Changes to a minibinder against a Paramecium TLDc domain-containing protein

Target sequence: MSNIYKLSDPFLIFSSKCDGHSLKQLYFKCQDFIDYPVLLVIQTNQNIIFGAFCDKMLTVKNKYVGSSETFLFTLQPEERKYNPTSGNRDYMMCAPDYLAFGSGKSGPAFQIDSELNKGFTYQSDTYDNPLFTEQKNQNRFKCLSIEVYYLK

Starting binder: MKEKKSLWDQGLEDPIAARAYLFFLKQLLGKDDLSEEEMEILRRRLERFIEFVKNPKLREAAERLYRRYFEGEQ

Computed backbone of the complex, before any changes:
Amino acid sequence: MSNIYKLSDPFLIFSSKCDGHSLKQLYFKCQDFIDYPVLLVIQTNQNIIFGAFCDKMLTVKNKYVGSSETFLFTLQPEERKYNPTSGNRDYMMCAPDYLAFGSGKSGPAFQIDSELNKGFTYQSDTYDNPLFTEQKNQNRFKCLSIEVYYLK
Amino acid sequence: MKEKKSLWDQGLEDPIAARAYLFFLKQLLGKDDLSEEEMEILRRRLERFIEFVKNPKLREAAERLYRRYFEGEQ
């Protein structure tokens, strides 16, 4: 069955602006929605809006989870979708002190710290994504906001 | 503990989620293997989005998408 049956209305679970810049609080808010797919949206200090869709909720597992239906996307400066490649199966990592998507020789597609404040980005083997920064040689960004939605 | 209303019902302004959701509807509508049932589900989802979204630019984009896939205008 396709993702179509999972795409109803988005409902906000967590916003760093309202709930605080804490990954622990993010996981606390998400735990009641474990059976729902998630939409993660990040605004950076570099005028980039990007995120991820995952068919597994953001709950602490300290191992890579998810499926090939997980994908990354940008909304700004342009709308693009980055589906998983055959490079590896490291879709999503919800560790106690960091959140990451993808992996590879260079690093994850992106990783966010426990304060939901700093992140870094690489072209991952998992998603063959661009850097989620304004400049090609910049691997670091700051998060202005992180929002998490479930789809009911 | 039933959810009372979606964020759209509560007058969410120009939310990042609305942009992301419309983007996902667009990606799904572009698939070439959709059944009639799946197309009808997407039609109802897009109609609901158009009804509740507050941002006029997003509504216009959604209405264009609706015409493209459900009213035969290209």

All structures and binding outcomes here are computed predictions, and none has been measured in an experiment.

1. Q: Is the binder change Phe23Tyr affinity-enhancing, affinity-reducing or affinity-neutral?
A: Affinity-reducing, by prediction, relative to the starting design. This helix 2 ring still lies against target Leu75 and Glu79 but leaves Phe73, suggesting that the added hydroxyl fits poorly.

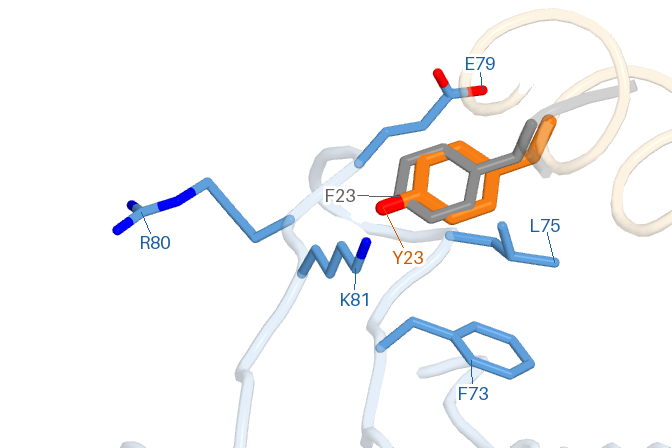
Phe23Tyr, with the old side chain gray, the new one orange, and target Phe73, Leu75 and Glu79 blue. Only one of the repeated predictions is pictured each time, with dashes for its possible hydrogen bonds; the discussion ignores those that don't recur across predictions.

2. Q: Would Tyr21Ser/Arg45Gln/Arg48Pro leave binding unaffected?
A: No, predicted binding drops sharply, and the mutant cannot be placed reliably. The original residues meet target Pro10, the Leu7 backbone and Asp9, respectively. Proline may also distort helix 3, but no single change can be blamed.

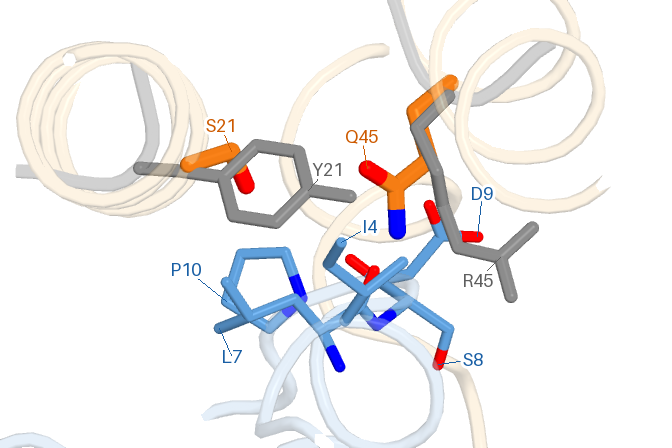
Arg45Gln and Tyr21Ser, overlaid on the earlier pose, near target Leu7, Ser8 and Pro10.

3. Q: Does Leu7Gln improve binding, or is it a liability?
A: It improves predicted binding and is carried forward. This helix 1 residue moves from target Tyr149 to Phe11 as the binder repositions, and binder Asp14 gains a hydrogen bond to target Tyr149. The benefit may come from the whole rearrangement.

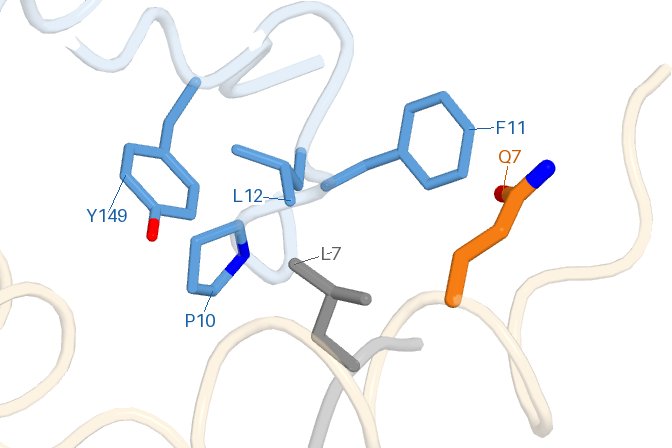
Leu7Gln near target Phe11 and Tyr149.

4. Q: How would you categorise Ile16Val/Arg19Gln/Phe24Leu?
A: Affinity-enhancing in the model, so all three helix 2 changes stay. Val16 keeps contact with target Ile49. Gln19 still hydrogen-bonds to the target's Leu75 backbone and swaps Gln76 for Glu79. Leu24 retains target Leu7, Phe53 and Phe71 but releases Leu151. These contacts do not single out a cause.

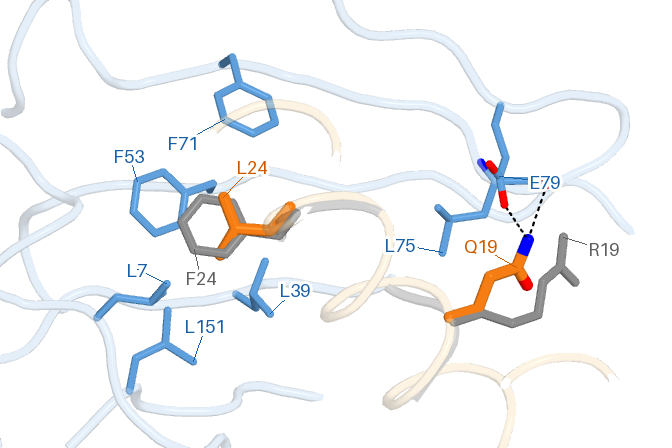
Phe24Leu and Arg19Gln with target Phe53, Phe71, Leu75 and Glu79.

5. Q: Is it true that Ala61Arg leaves binding unaffected?
A: Yes, predicted binding is essentially unaffected, and the change is not kept. Helix 4 gains a salt bridge to target Glu79, perhaps offset by the lost hydrogen bond between binder Asp14 and target Tyr149.

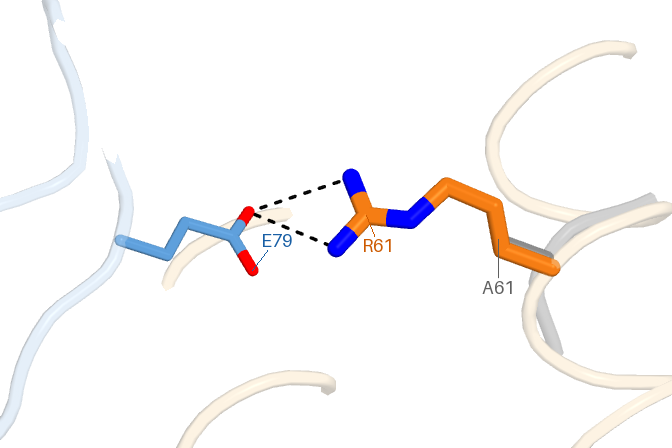
Ala61Arg with target Glu79.

6. Q: Is Ala20Ser an improvement or a liability?
A: A predicted liability. Alanine on helix 2 rests against target Phe73, whereas serine only grazes it and neighbouring Leu39, Val41 and Leu75. A hydroxyl probably suits this hydrophobic patch poorly.

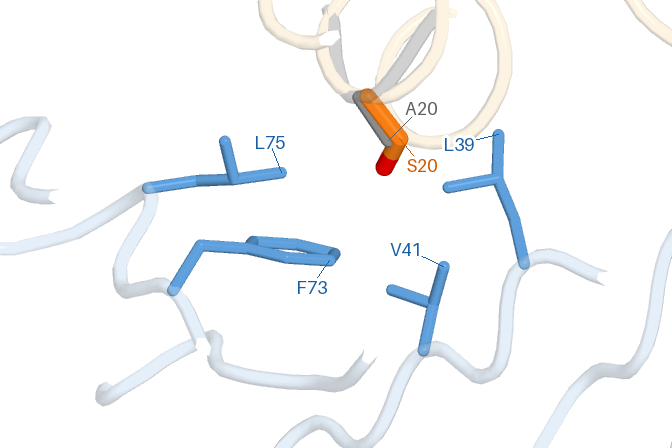
Ala20Ser among target Leu39, Val41, Phe73 and Leu75.

7. Q: Is Phe23Tyr/Glu38Leu/Ile41Arg enhancing, reducing or neutral for affinity?
A: It reduces computed affinity. Tyr23 adds a hydrogen bond to the target's Lys81 backbone. On helix 3, however, Leu38 loses the bond to target Ser2, and Arg41 gives up packing against target Ile4 and Tyr5. Since tyrosine was already unfavourable alone, the cost may be shared.

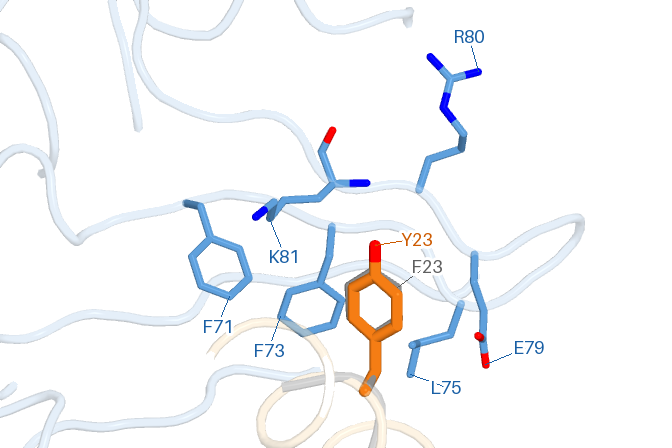
Phe23Tyr beside target Phe73, Leu75 and Lys81.

8. Q: Would binding be unaffected by Trp8Asp/Gln19Arg/Leu24Phe?
A: No, it is predicted to fall steeply. Two changes restore starting residues, with Arg19 pairing with target Glu79 and Phe24 regaining target Leu151. Asp8 loses tryptophan's packing and hydrogen bond with target Asp9 and might repel it, though that effect is not isolated.

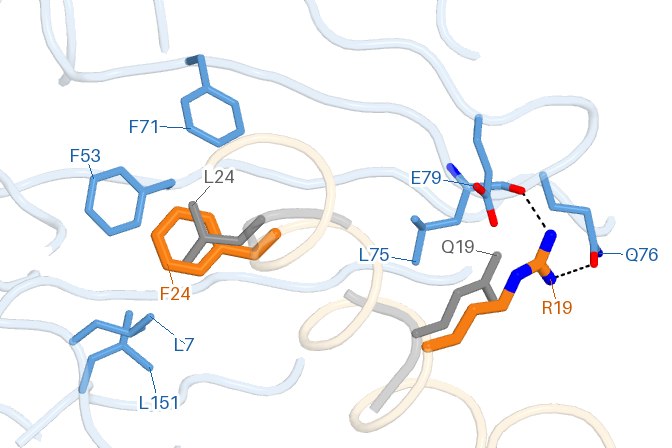
Leu24Phe and Gln19Arg with target Phe53, Gln76, Glu79 and Leu151.

9. Q: Does Leu24Val/Lys31Tyr/Leu34Phe help binding, or is it a liability?
A: It is a large liability in the model. The shorter Val24 keeps target Phe53 but loses Leu7 and Phe71. In the binder's loop, Tyr31 only brushes target Lys81, while Phe34 meets target Ile4. An underfilled patch around position 24 is one plausible cause.

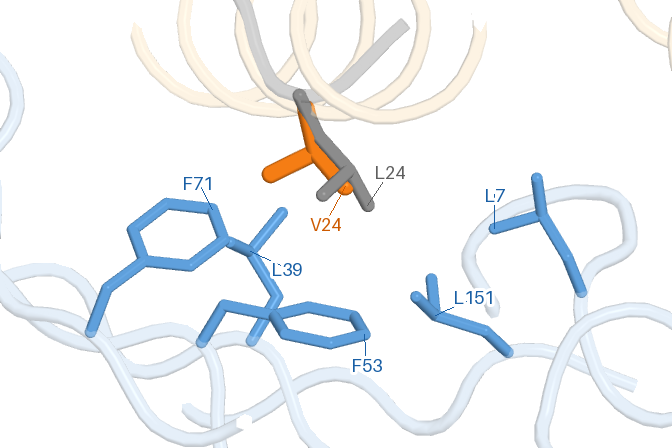
Leu24Val with target Leu7, Phe53 and Phe71.

10. Q: Which category fits Ala20Ile?
A: Strongly affinity-reducing, as computed. Isoleucine reaches target Leu39, Val41 and Leu75 but leaves Phe73, and binder Leu24 loses target Phe53. The extra bulk probably stops helix 2 from seating closely.

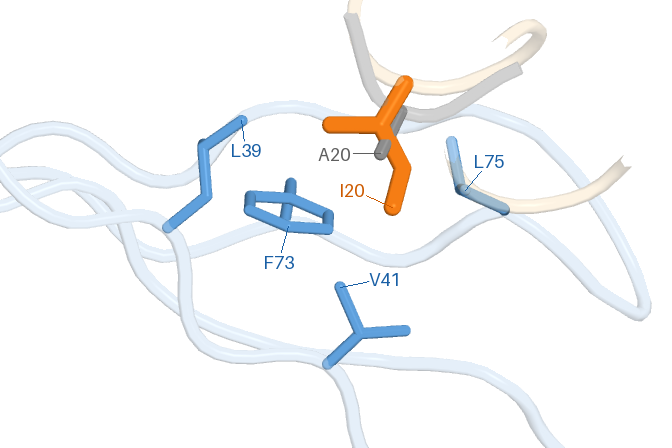
Ala20Ile among target Leu39, Val41, Phe73 and Leu75.

11. Q: Does Glu37Asn leave binding unaffected?
A: Yes, modelled binding is about the same, and Glu37 stays. This helix 3 position loosens its contact with target Tyr5, which suggests that the contact contributes little.

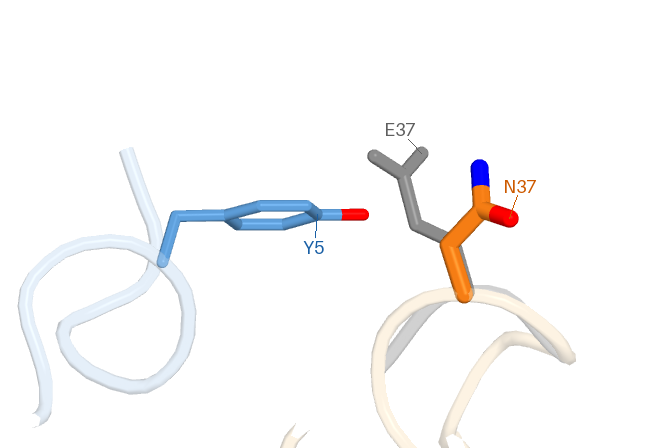
Glu37Asn beside target Tyr5.

12. Q: Does Gly11Leu/Arg45Leu/Ala61Arg improve binding, or is it a liability?
A: It improves predicted binding, giving the best design so far. Leu11 on helix 1 covers target Pro10 and Tyr149, which glycine hardly reaches. Leu45 on helix 3 stays against target Leu7 and Ser8 without arginine's hydrogen bond, and Arg61 forms a salt bridge to target Glu79. Ala61Arg was neutral alone, so one or both leucines probably contribute.

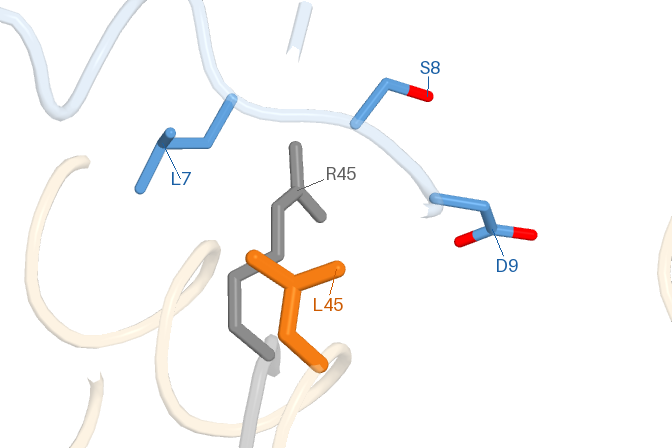
Arg45Leu with target Leu7, Ser8 and Asp9.

13. Q: How would you categorise Leu11Lys/Phe23Leu/Ser35Ala?
A: Strongly affinity-reducing by prediction, against the best design so far. Each change removes something: Lys11 leaves target Pro10 and Tyr149, Leu23 loses target Leu75, Arg80 and Lys81, and Ala35 in the loop lacks the hydroxyl that bonds to target Tyr5.

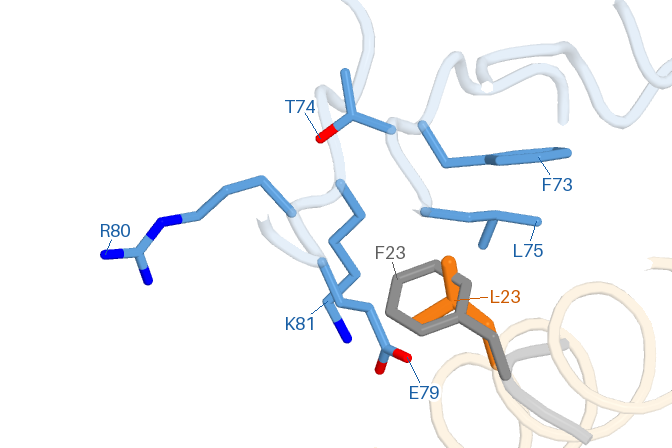
Phe23Leu with target Phe73, Leu75, Arg80 and Lys81.

14. Q: Is it true that Phe23Met would leave binding unaffected?
A: No, expected binding drops greatly. Methionine loses target Leu75 and Lys81, and new hydrogen bonds from binder Gln27 to target Lys81 and Asn83 do not compensate. A flexible chain seems a poor substitute for the flat ring.

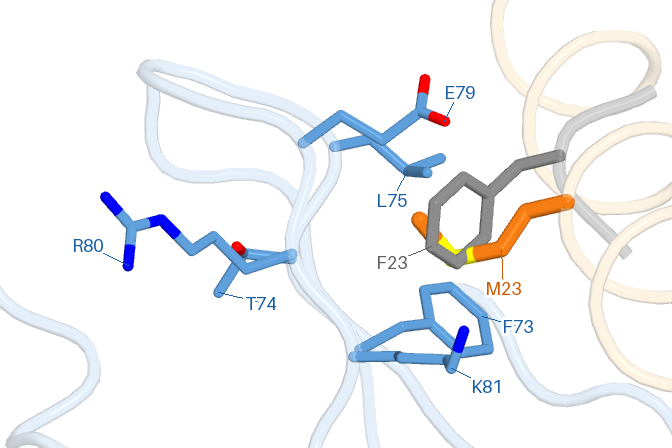
Phe23Met with target Phe73, Leu75 and Lys81.

15. Q: Is Asp14Leu an improvement or a liability?
A: A liability for predicted binding. It removes a negative loop charge near target Glu147, which might seem helpful, yet leucine only skims target Tyr149, and binder Lys31 loses target Ile4. The contacts do not clearly explain the result.

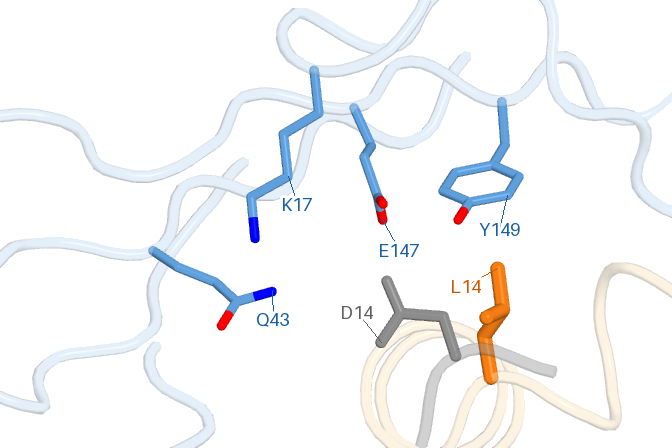
Asp14Leu near target Glu147 and Tyr149.

16. Q: Is Leu28Val/Leu45Ile/Arg48Pro enhancing, reducing or neutral?
A: It greatly reduces modelled affinity. Val28 on helix 2 adds target Asn3 and Leu7, but Ile45 loses that same Leu7, and Pro48 abandons the salt bridge to target Asp9. Binder Trp8 also lets go of Asp9. As in mutant 2, proline may disrupt helix 3.

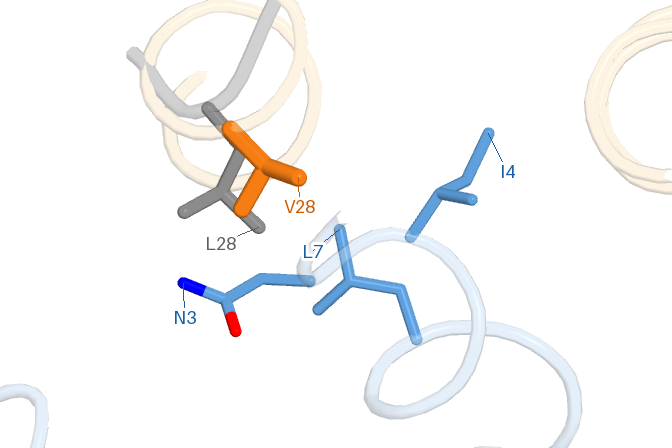
Leu28Val with target Asn3, Ile4 and Leu7.

17. Q: Would Leu11Met/Gln19Ala/Glu38Trp leave binding as it is?
A: No, computed binding falls sharply. Met11 keeps leucine's partners, but Ala19 loses the hydrogen bonds to target Leu75 and Glu79, and Trp38 trades a bond to target Ser2 for contact with Leu7. The lost polar interactions may outweigh the added packing.

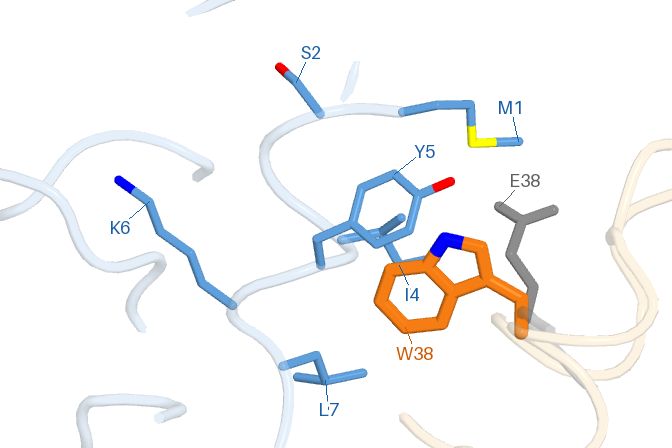
Glu38Trp with target Ser2, Ile4, Tyr5 and Leu7.

18. Q: Does Phe23Ile improve binding, or is it a liability?
A: It is a large predicted liability. Isoleucine keeps target Leu75 and Glu79 but loses Phe73, Arg80 and Lys81. As with methionine, hydrophobicity apparently does not suffice without the ring's shape.

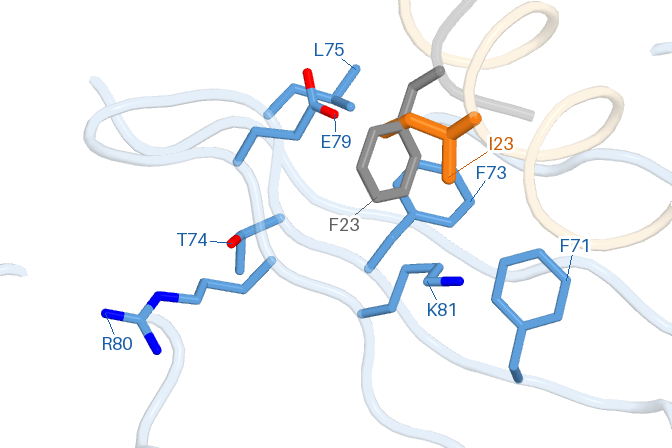
Phe23Ile with target Phe73, Leu75, Glu79 and Lys81.

19. Q: Which category fits Leu11Ser/Leu28Tyr/Leu45Arg?
A: Affinity-reducing in the model. Ser11 and Arg45 hydrogen-bond to the target backbone at Pro10 and Leu7, and Tyr28 adds target Asn3, Leu7 and Phe53. Position 11 loses target Tyr149, however, and binder Gln10, Val16 and Lys31 also lose packing, which may outweigh those gains.

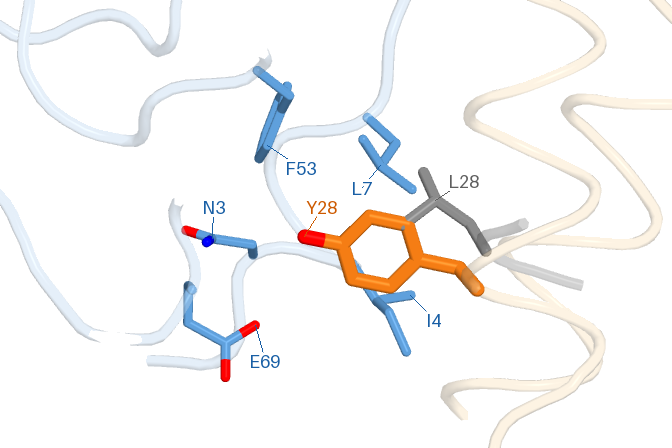
Leu28Tyr with target Asn3, Ile4, Leu7 and Phe53.

The best design overall is mutant 12, which carries Leu7Gln/Gly11Leu/Ile16Val/Arg19Gln/Phe24Leu/Arg45Leu/Ala61Arg. Its interface is confidently modelled, and it is predicted to bind far better than the start.

Final binder: MKEKKSQWDQLLEDPVAAQAYLFLLKQLLGKDDLSEEEMEILRRLLERFIEFVKNPKLRERAERLYRRYFEGEQ

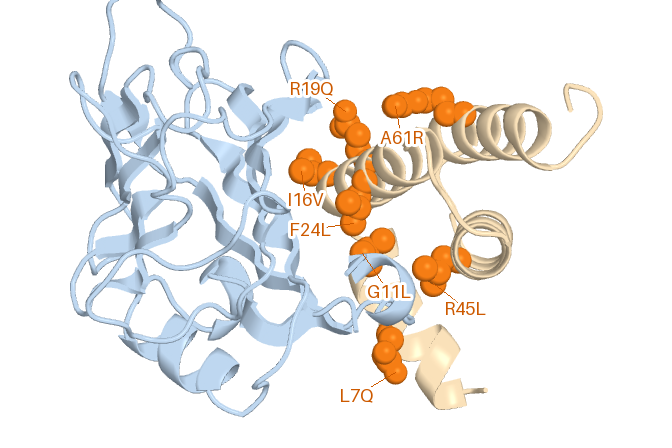
The final complex, with the target pale blue, the binder pale orange and the side chains that differ from the start as orange spheres.

What does this target want from a binder? The predictions favour helix 2 seated closely on the hydrophobic surface around target Phe53, Phe71, Phe73 and Leu75. The clearest preferences, from single changes, are phenylalanine at binder position 23 and a small, nonpolar alanine at 20. Combined changes suggest leucine at 24 and a hydrogen-bonding glutamine at 19.

On helix 1, the predictions favour Gln7 against target Phe11 and, less certainly, Leu11 over target Pro10 and Tyr149. The preferred design also engages target Asp9 through binder Trp8 and Arg48, and holds the target's N-terminal stretch with a polar Glu38 and hydrophobic Ile41 and Leu45. Binder position 37 tolerates asparagine, and the salt bridge from 61 adds little alone. The predictions argue against replacing Phe23, adding bulk or polarity at 20, placing leucine at 14 and, probably, putting proline into helix 3.